Designing a minibinder against gamma-glutamylcyclotransferase

The target is gamma-glutamylcyclotransferase from Orbiculariae: MSFLYFAYGSNMLTQRMHINCPSALFKCIGELKDFRLSSTDFAHTWKGGVATILESKNDSVCGVVWEISKDHEEKLDIQEKGYQPLILPIETELFGKLDCKVYQKLVPKEEIDLVSYIYKKVCVQGAKEHGLPLQYIKKLEAIQDNNYKGPIEVPIKIDF

The starting binder is: SERELLRKMLPILRRRADESLDALEQQAQQVARLELGRQFLASFRRHAATGLPPREVVDAVAADVDRFD

Here is the predicted structure of the unmutated complex.
């Protein structure tokens, strides 16, 4: 048994996704309508804010749809502490609308905590790895970061 | 059907044919878990290796799709 998970942050990168959920298999790319990407709630793991989504009419968020073993769902919920799980319709070109699990920060905020440089690079690499639209990748690359390039607590290799 | 999904992938690739062959192959990964998807990806890689421009690679794959098991 499996469930669908829509990732729009660091979990777009396969290397990162597999640390926490080794059963995750790429299904497709998708778009969450009427939301926008933001970052908040400084995380010591990343030395910066982490991605979230906020309701925003006529905006959208692109990301990766993963298929994950149901046995890993509780583990994913625990690892996404500070977020609430939602079921939201994700638009896909190949499969139509898919109802996916999506995490949003428990307390939505307009205030921004800048992502670290390394966190942004992880997100961009994940987006490139799965072929998200070029215009969206450019939007991710343009996000202001806090210039932190030092060590992080996540065991990933990023080659810039 | 899987063949119907493979045929649906072709216009998706055509819309992005101004991008690199690597970018198109990444998009084709969306069919990788279909039973016939292995044949689709193998066809794509085979034609890409011949030096054809991206749109012609997609057209060649389109012709192959009708012949998959």
């Amino acid at each position: 048994m499996s469930f669908l998970y829509f990732a729009y942050g660091s979990n777009m990168l396969t290397q990162r996704m597999h640390i926490n959920c080794p059963s995750a298999l790429f299904k497709c790319i998708g778009e969450l309508k009427d939301f926008r990407l933001s970052s908040t709630d400084f995380a010591h793991t990343w030395k910066g804010g982490v991605a979230t989504i906020l309701e925003s009419k006529n905006d959208s968020v692109c990301g990766v749809v993963w298929e994950i073993s149901k046995d890993h769902e509780e583990k994913l919920d625990i690892q996404e502490k500070g977020y609430q799980p939602l079921i939201l319709p994700i638009e896909t070109e190949l499969f139509g609308k898919l109802d996916c699990k999506v995490y949003q920060k428990l307390v939505p905020k307009e205030e921004i905590d800048l992502v670290s440089y390394i966190y942004k690079k992880v997100c961009v690499q994940g987006a490139k790895e799965h072929g998200l639209p070029l215009q969206y990748i450019k939007k991710l690359e343009a996000i202001q970061d806090n210039n932190y390039k030092g060590p992080i607590e996540v065991p990933i290799k990023i080659d810039f | 059907s899987e063949r119907e999904l493979l045929r649906k992938m072709l216009p998706i690739l055509r819309r992005r044919a101004d991008e690199s062959l690597d970018a198109l192959e990444q998009q084709a990964q969306q069919v990788a878990r279909l039973e016939l998807g292995r044949q689709f990806l193998a066809s794509f890689r085979r034609h890409a290796a011949t030096g054809l421009p991206p749109r012609e690679v997609v057209d060649a794959v389109a012709a192959d799709v009708d012949r998959f098991d």

All structures and binding outcomes here are predictions from modeled interfaces, and none has been measured.

The first change to the binder is Q27→A, and the predicted outcome is a large improvement in binding. Q27, in helix 2, hydrogen-bonds to the backbone of target H130 and G131, whereas alanine only grazes them. Binder R16 gains a backbone bond to target L132 and binder E19 packs on target L134, while binder Q26 trades its bond to target K128 for packing on E129. The smaller side chain probably lets its neighbors settle against the target. This variant becomes the parent sequence.

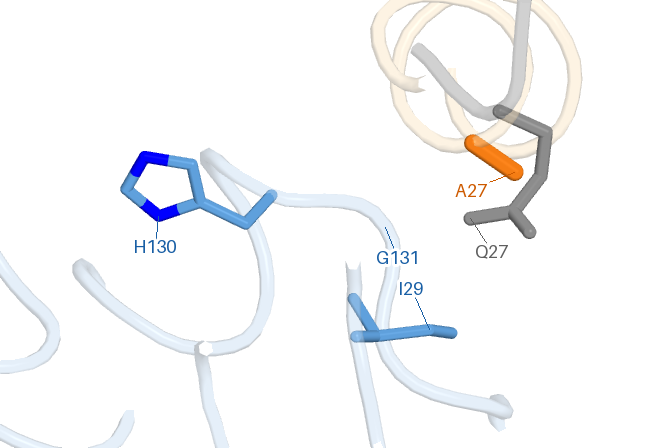
Q27→A beside target I29, H130 and G131, with the old side chain in gray, the new one in orange and the target's residues in blue. Each close-up shows one of several predicted models, with close polar atoms joined by dashes; the text counts only contacts that most of the models share.

The K8→W/A27→T variant shows greatly reduced predicted binding. No reliable complex emerges, so the new contacts are unknown. Tryptophan replaces a helix 1 lysine that bonds to the backbone of target L94, and threonine adds a branched side chain beside target H130 and G131. Either could be responsible, and the parent sequence stays.

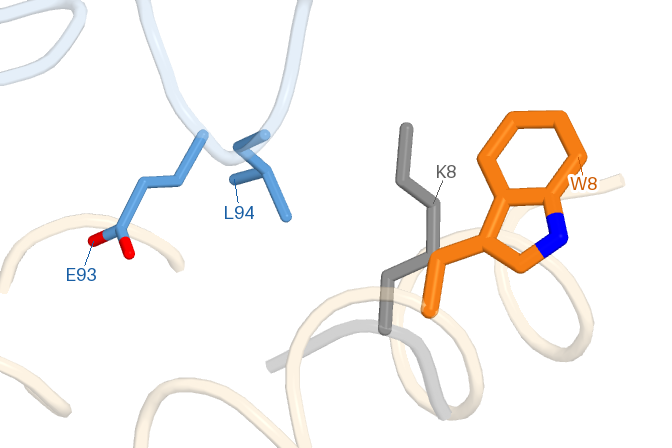
K8→W, laid onto the parent's pose, near target E93 and L94.

Our calculations indicate that Q26→N/R33→Q/R55→A favors complex formation. The shorter amide of N26 recovers the bond to the target K128 backbone while still packing on E129. In the binder's loop, Q33 gives up arginine's salt bridge to target E67 and only brushes target L25 and F26. Position 55, in helix 4, has no lasting contact either way. The recovered bond is a plausible source of the gain, though it is not tested alone. All three changes carry forward.

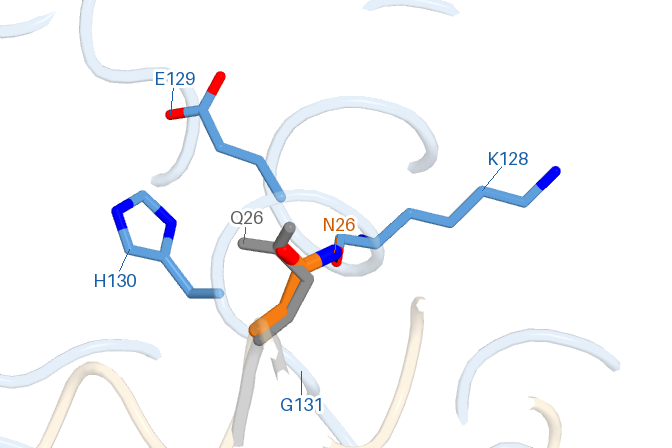
Q26→N beside target K128, E129, H130 and G131.

The likely effect of K8→M/A27→R/Q30→K is that binding gets much weaker. Binder Q30 normally packs on target F26, C28 and L94 and bonds to the I29 backbone, and lysine lacks its amide. Methionine removes the polar tip at position 8, and arginine may crowd position 27. With no dependable model of the complex, these remain guesses, and the parent sequence is kept.

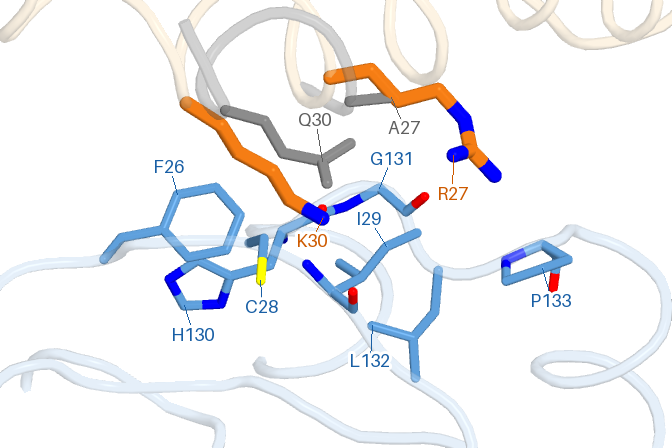
Q30→K and A27→R, laid onto the parent's pose, near target F26, C28, I29 and H130 to P133.

Next comes K8→N/N26→Q/Q30→L, and the computed outcome is a steep decline. The binder has no convincing placement. All three original residues bond to target backbone, at L94, K128 and I29 respectively. The changes shorten the first, lengthen the second and make the third nonpolar, so several anchors may be disturbed together. None is retained.

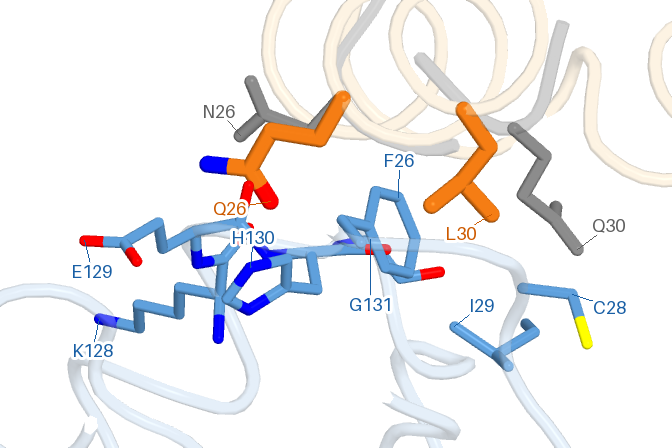
Q30→L and N26→Q, laid onto the parent's pose, near target F26, C28, I29 and K128 to G131.

The N26→R/A27→Q variant shows sharply reduced binding in the model. Q27 regains its bonds to the backbone of target H130 and G131, but R26 merely skims target K128 to G131, losing asparagine's bond and packing. Target L94 gains contact with binder L5 and loses it with binder Q30. As with the first variant, the hydrogen bonds of Q27 accompany the poorer prediction. The parent sequence stands.

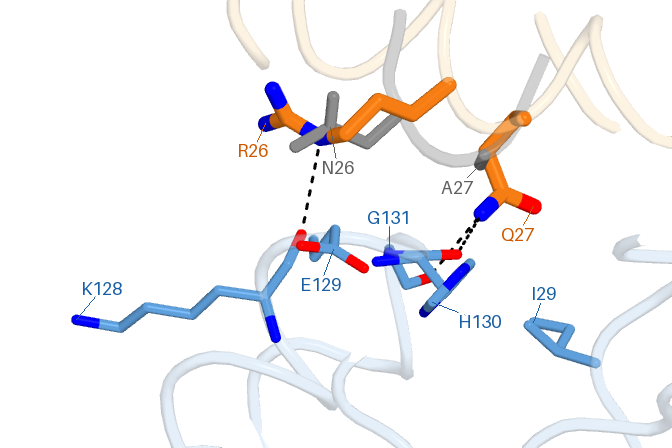
N26→R and A27→Q beside target I29 and K128 to G131.

Our calculations indicate that N26→Q/Q30→E/Q33→L strongly disfavors complex formation. The pose is too uncertain to read contacts from. Glutamate keeps the shape of Q30 but is charged and cannot donate a side-chain hydrogen bond, which may not suit the target backbone at I29. Position 26 also returns to the longer amide, and leucine replaces a lightly engaged Q33. The changes are dropped.

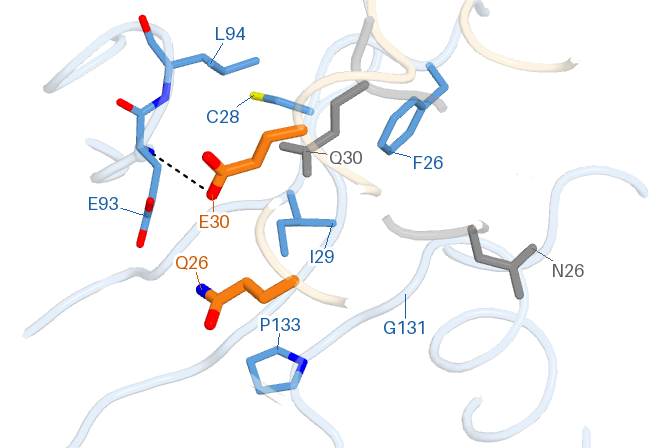
Q30→E and N26→Q, with target F26, C28, I29, E93, L94, G131 and P133.

The likely effect of V31→L/L34→F is that binding gets stronger. L31, like the valine before it, hardly reaches target L94, but F34 packs on target F95 where leucine had no stable contact. Binder Q33 now bonds to the target K27 backbone, and binder L5 gains packing on target L94 as binder I12 loses it. Extending the aromatic ring onto this hydrophobic patch is an attractive explanation, although L31 may contribute. Both changes enter the parent sequence.

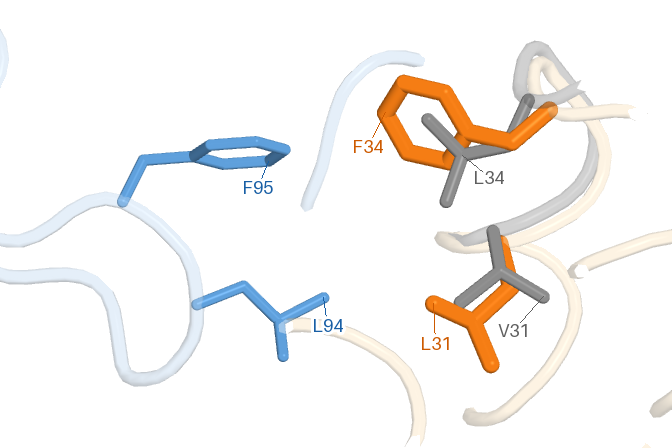
V31→L and L34→F beside target L94 and F95.

The binder then receives N26→L/Q29→A, and the expected outcome is a decline. L26 still packs on target E129, but its nonpolar side chain cannot bond to the K128 backbone. A29 is too short to keep glutamine's packing on target F26. Either loss could account for the result, and the parent sequence is unchanged.

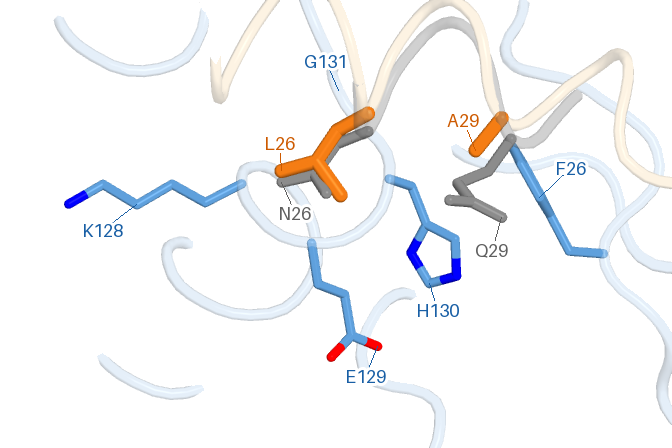
N26→L and Q29→A beside target F26 and K128 to G131.

The R16→N/Q33→A/F34→L variant shows much poorer predicted binding and yields no trustworthy pose. Asparagine probably falls short of the target G131 and L132 backbone that R16 reaches from helix 1. The loop changes also remove the side chains that engage target K27 and F95. The variant is set aside.

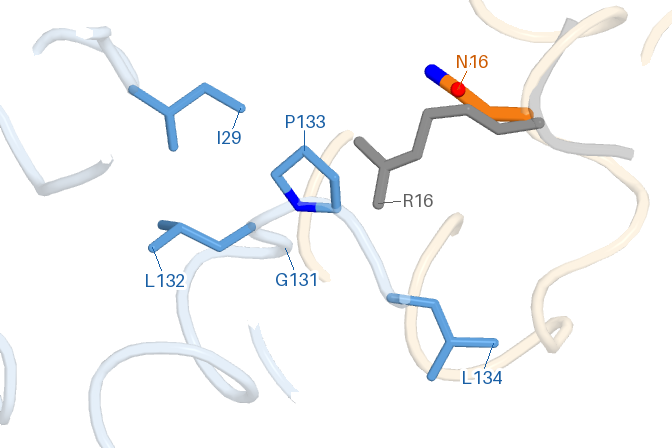
R16→N, laid onto the parent's pose, near target I29 and G131 to L134.

Our calculations indicate that Q33→D disfavors complex formation. The bond to the target K27 backbone disappears, leaving a faint touch on target F26, and binder F34 comes off target F95. Aspartate is shorter and has no amide donor, and the paired losses suggest that Q33 helps hold its aromatic neighbor in place. Glutamine stays.

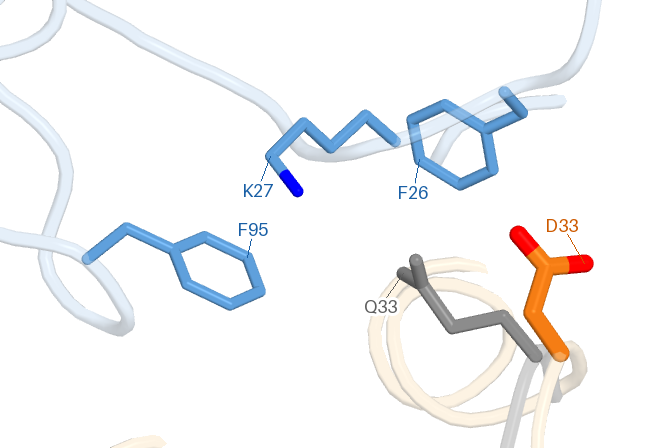
Q33→D beside target F26, K27 and F95.

The likely effect of L5→W/E19→D/N26→D is that binding gets far weaker. No clear binding mode is found. Tryptophan may be too bulky where L5 packs on target L94 and F95, D19 has less reach toward target L134, and D26 puts a negative charge beside target E129. Their effects cannot be separated, and none is kept.

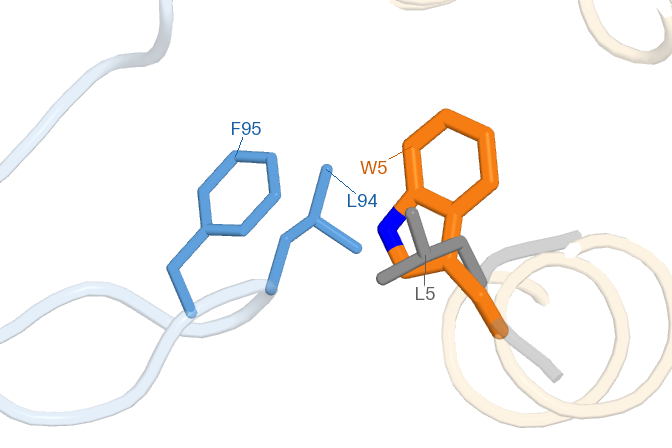
L5→W, laid onto the parent's pose, near target L94 and F95.

A single change, K8→L, is made to the binder, and the predicted outcome is a large decline. Leucine loses the bond to the target L94 backbone and scarcely contacts L94 or F95. The binder shifts, its L5 and M9 leave target L94, and the salt bridge to target E93 passes from R15 to R16. New contacts from binder N26 to target G131 and L132 do not compensate. Despite its hydrophobic surroundings, K8 appears to position helix 1 through its polar tip, and it is retained.

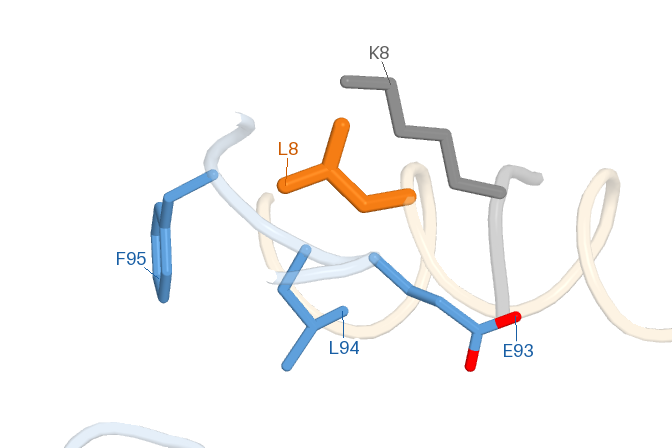
K8→L beside target E93, L94 and F95.

The I12→K/E19→I/Q29→L variant shows heavily reduced computed binding, with no well-defined complex. Lysine might seem a good partner for target E93, but it replaces the isoleucine that packs there, and binder R15 already supplies the salt bridge. I19 lacks the polar group with which E19 can bond to the target L134 backbone, and L29 alters the surface facing target F26. The cause is unresolved, and the parent sequence stays.

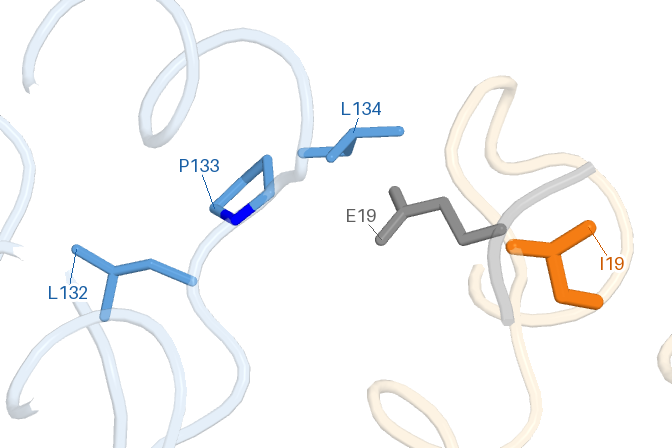
E19→I, laid onto the parent's pose, near target L132, P133 and L134.

Our calculations indicate that N26→A/L31→F greatly disfavors complex formation. Alanine gives up both the bond to target K128 and the packing on E129. F31 does pack on target L94, but binder L5 loses target F95. The larger ring may displace existing packing, while the loss at position 26 fits a preference for asparagine. Neither change is adopted.

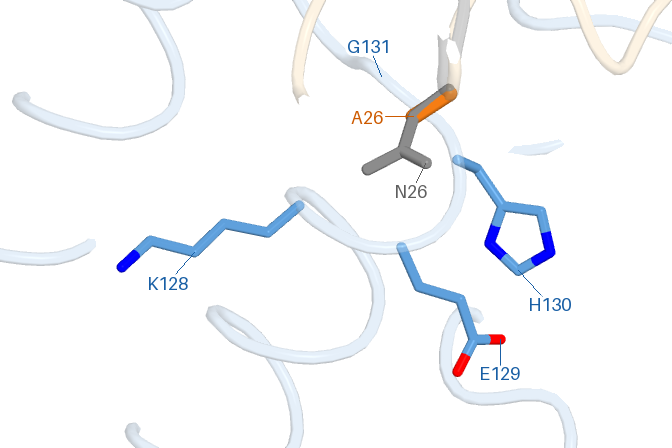
N26→A beside target K128 to G131.

The likely effect of K8→R/R16→K is that binding gets much weaker. R8 preserves the bond to target L94 and adds packing on F95, but K16 holds no persistent contact. The binder moves, its E19 leaving target L134 and its L5 leaving target L94. This suggests that position 16 needs arginine's reach and multiple donors as well as its charge, though R8 may share in the shift. The parent sequence is kept.

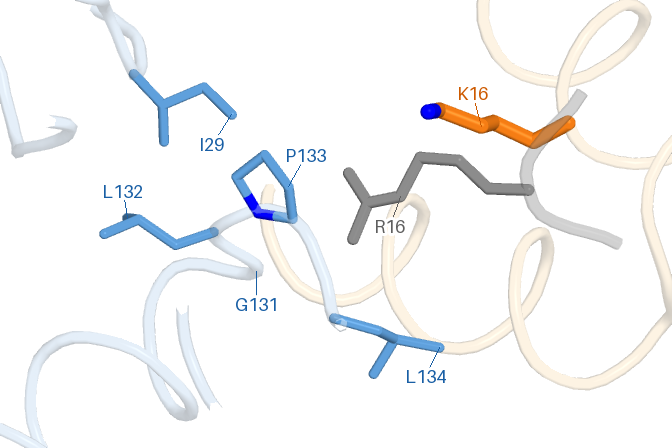
R16→K beside target I29 and G131 to L134.

With K8→I/R16→K/Q29→L, the modeled outcome is a severe decline. I8 packs on target L94 without the hydrogen bond, K16 again fails to engage, and L29 lies on target G131 in place of F26. In the shifted pose, binder N26 bonds to target G131 and L132, but binder R15 loses its salt bridge and binder E19 loses target L134. Again, the new contacts seem a poor substitute for the helix 1 anchors, and the changes are discarded.

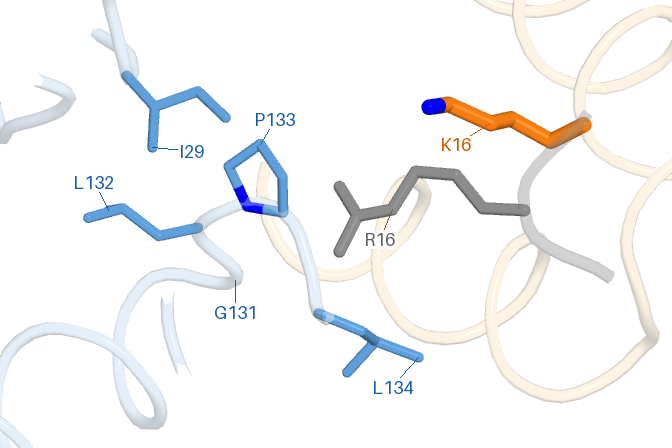
R16→K with target I29, G131, L132, P133 and L134.

The L5→A/N26→L/F34→L variant shows greatly reduced predicted binding, and its placement is unreliable. Shrinking positions 5 and 34 probably strips packing from the target's L94 and F95 patch, while L26 cannot make asparagine's bond to target K128. The parent sequence stands.

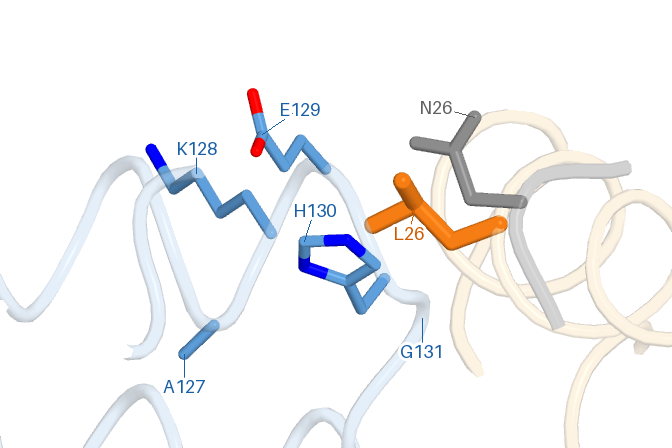
N26→L, laid onto the parent's pose, near target A127 to G131.

The best design carries Q26→N/Q27→A/V31→L/R33→Q/L34→F/R55→A. It is predicted to bind far better than the start, with a confidently modeled interface.

Its sequence is: SERELLRKMLPILRRRADESLDALENAAQQLAQFELGRQFLASFRRHAATGLPPAEVVDAVAADVDRFD

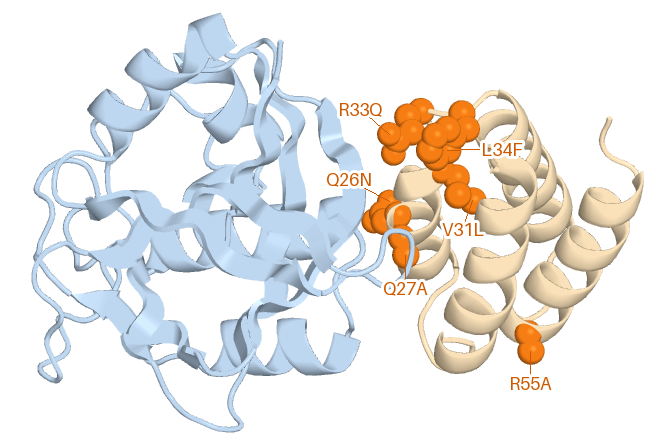
The final complex, with the target in pale blue, the binder in pale orange and side chains that differ from the start as orange spheres.

The predictions favor a binder that meets this target's exposed backbone with polar side chains of the right length. Binder K8 serves target L94, R16 serves G131 and L132, E19 serves L134, N26 serves K128, Q30 serves I29 and Q33 serves K27. Around these, binder L5, M9 and F34 cover the hydrophobic patch at target L94 and F95, binder I12 and R15 give target E93 packing and a salt bridge, and binder Q29 and Q30 rest on target F26. Position 27 does best with a small alanine.

Single changes give the firmest guidance, which is to avoid leucine at binder position 8, glutamine at 27 and aspartate at 33. Combined changes also argue against shortening R16, replacing N26 or Q30, and shrinking L5 or F34. Above all, the models discourage trading the polar anchors for hydrophobic side chains.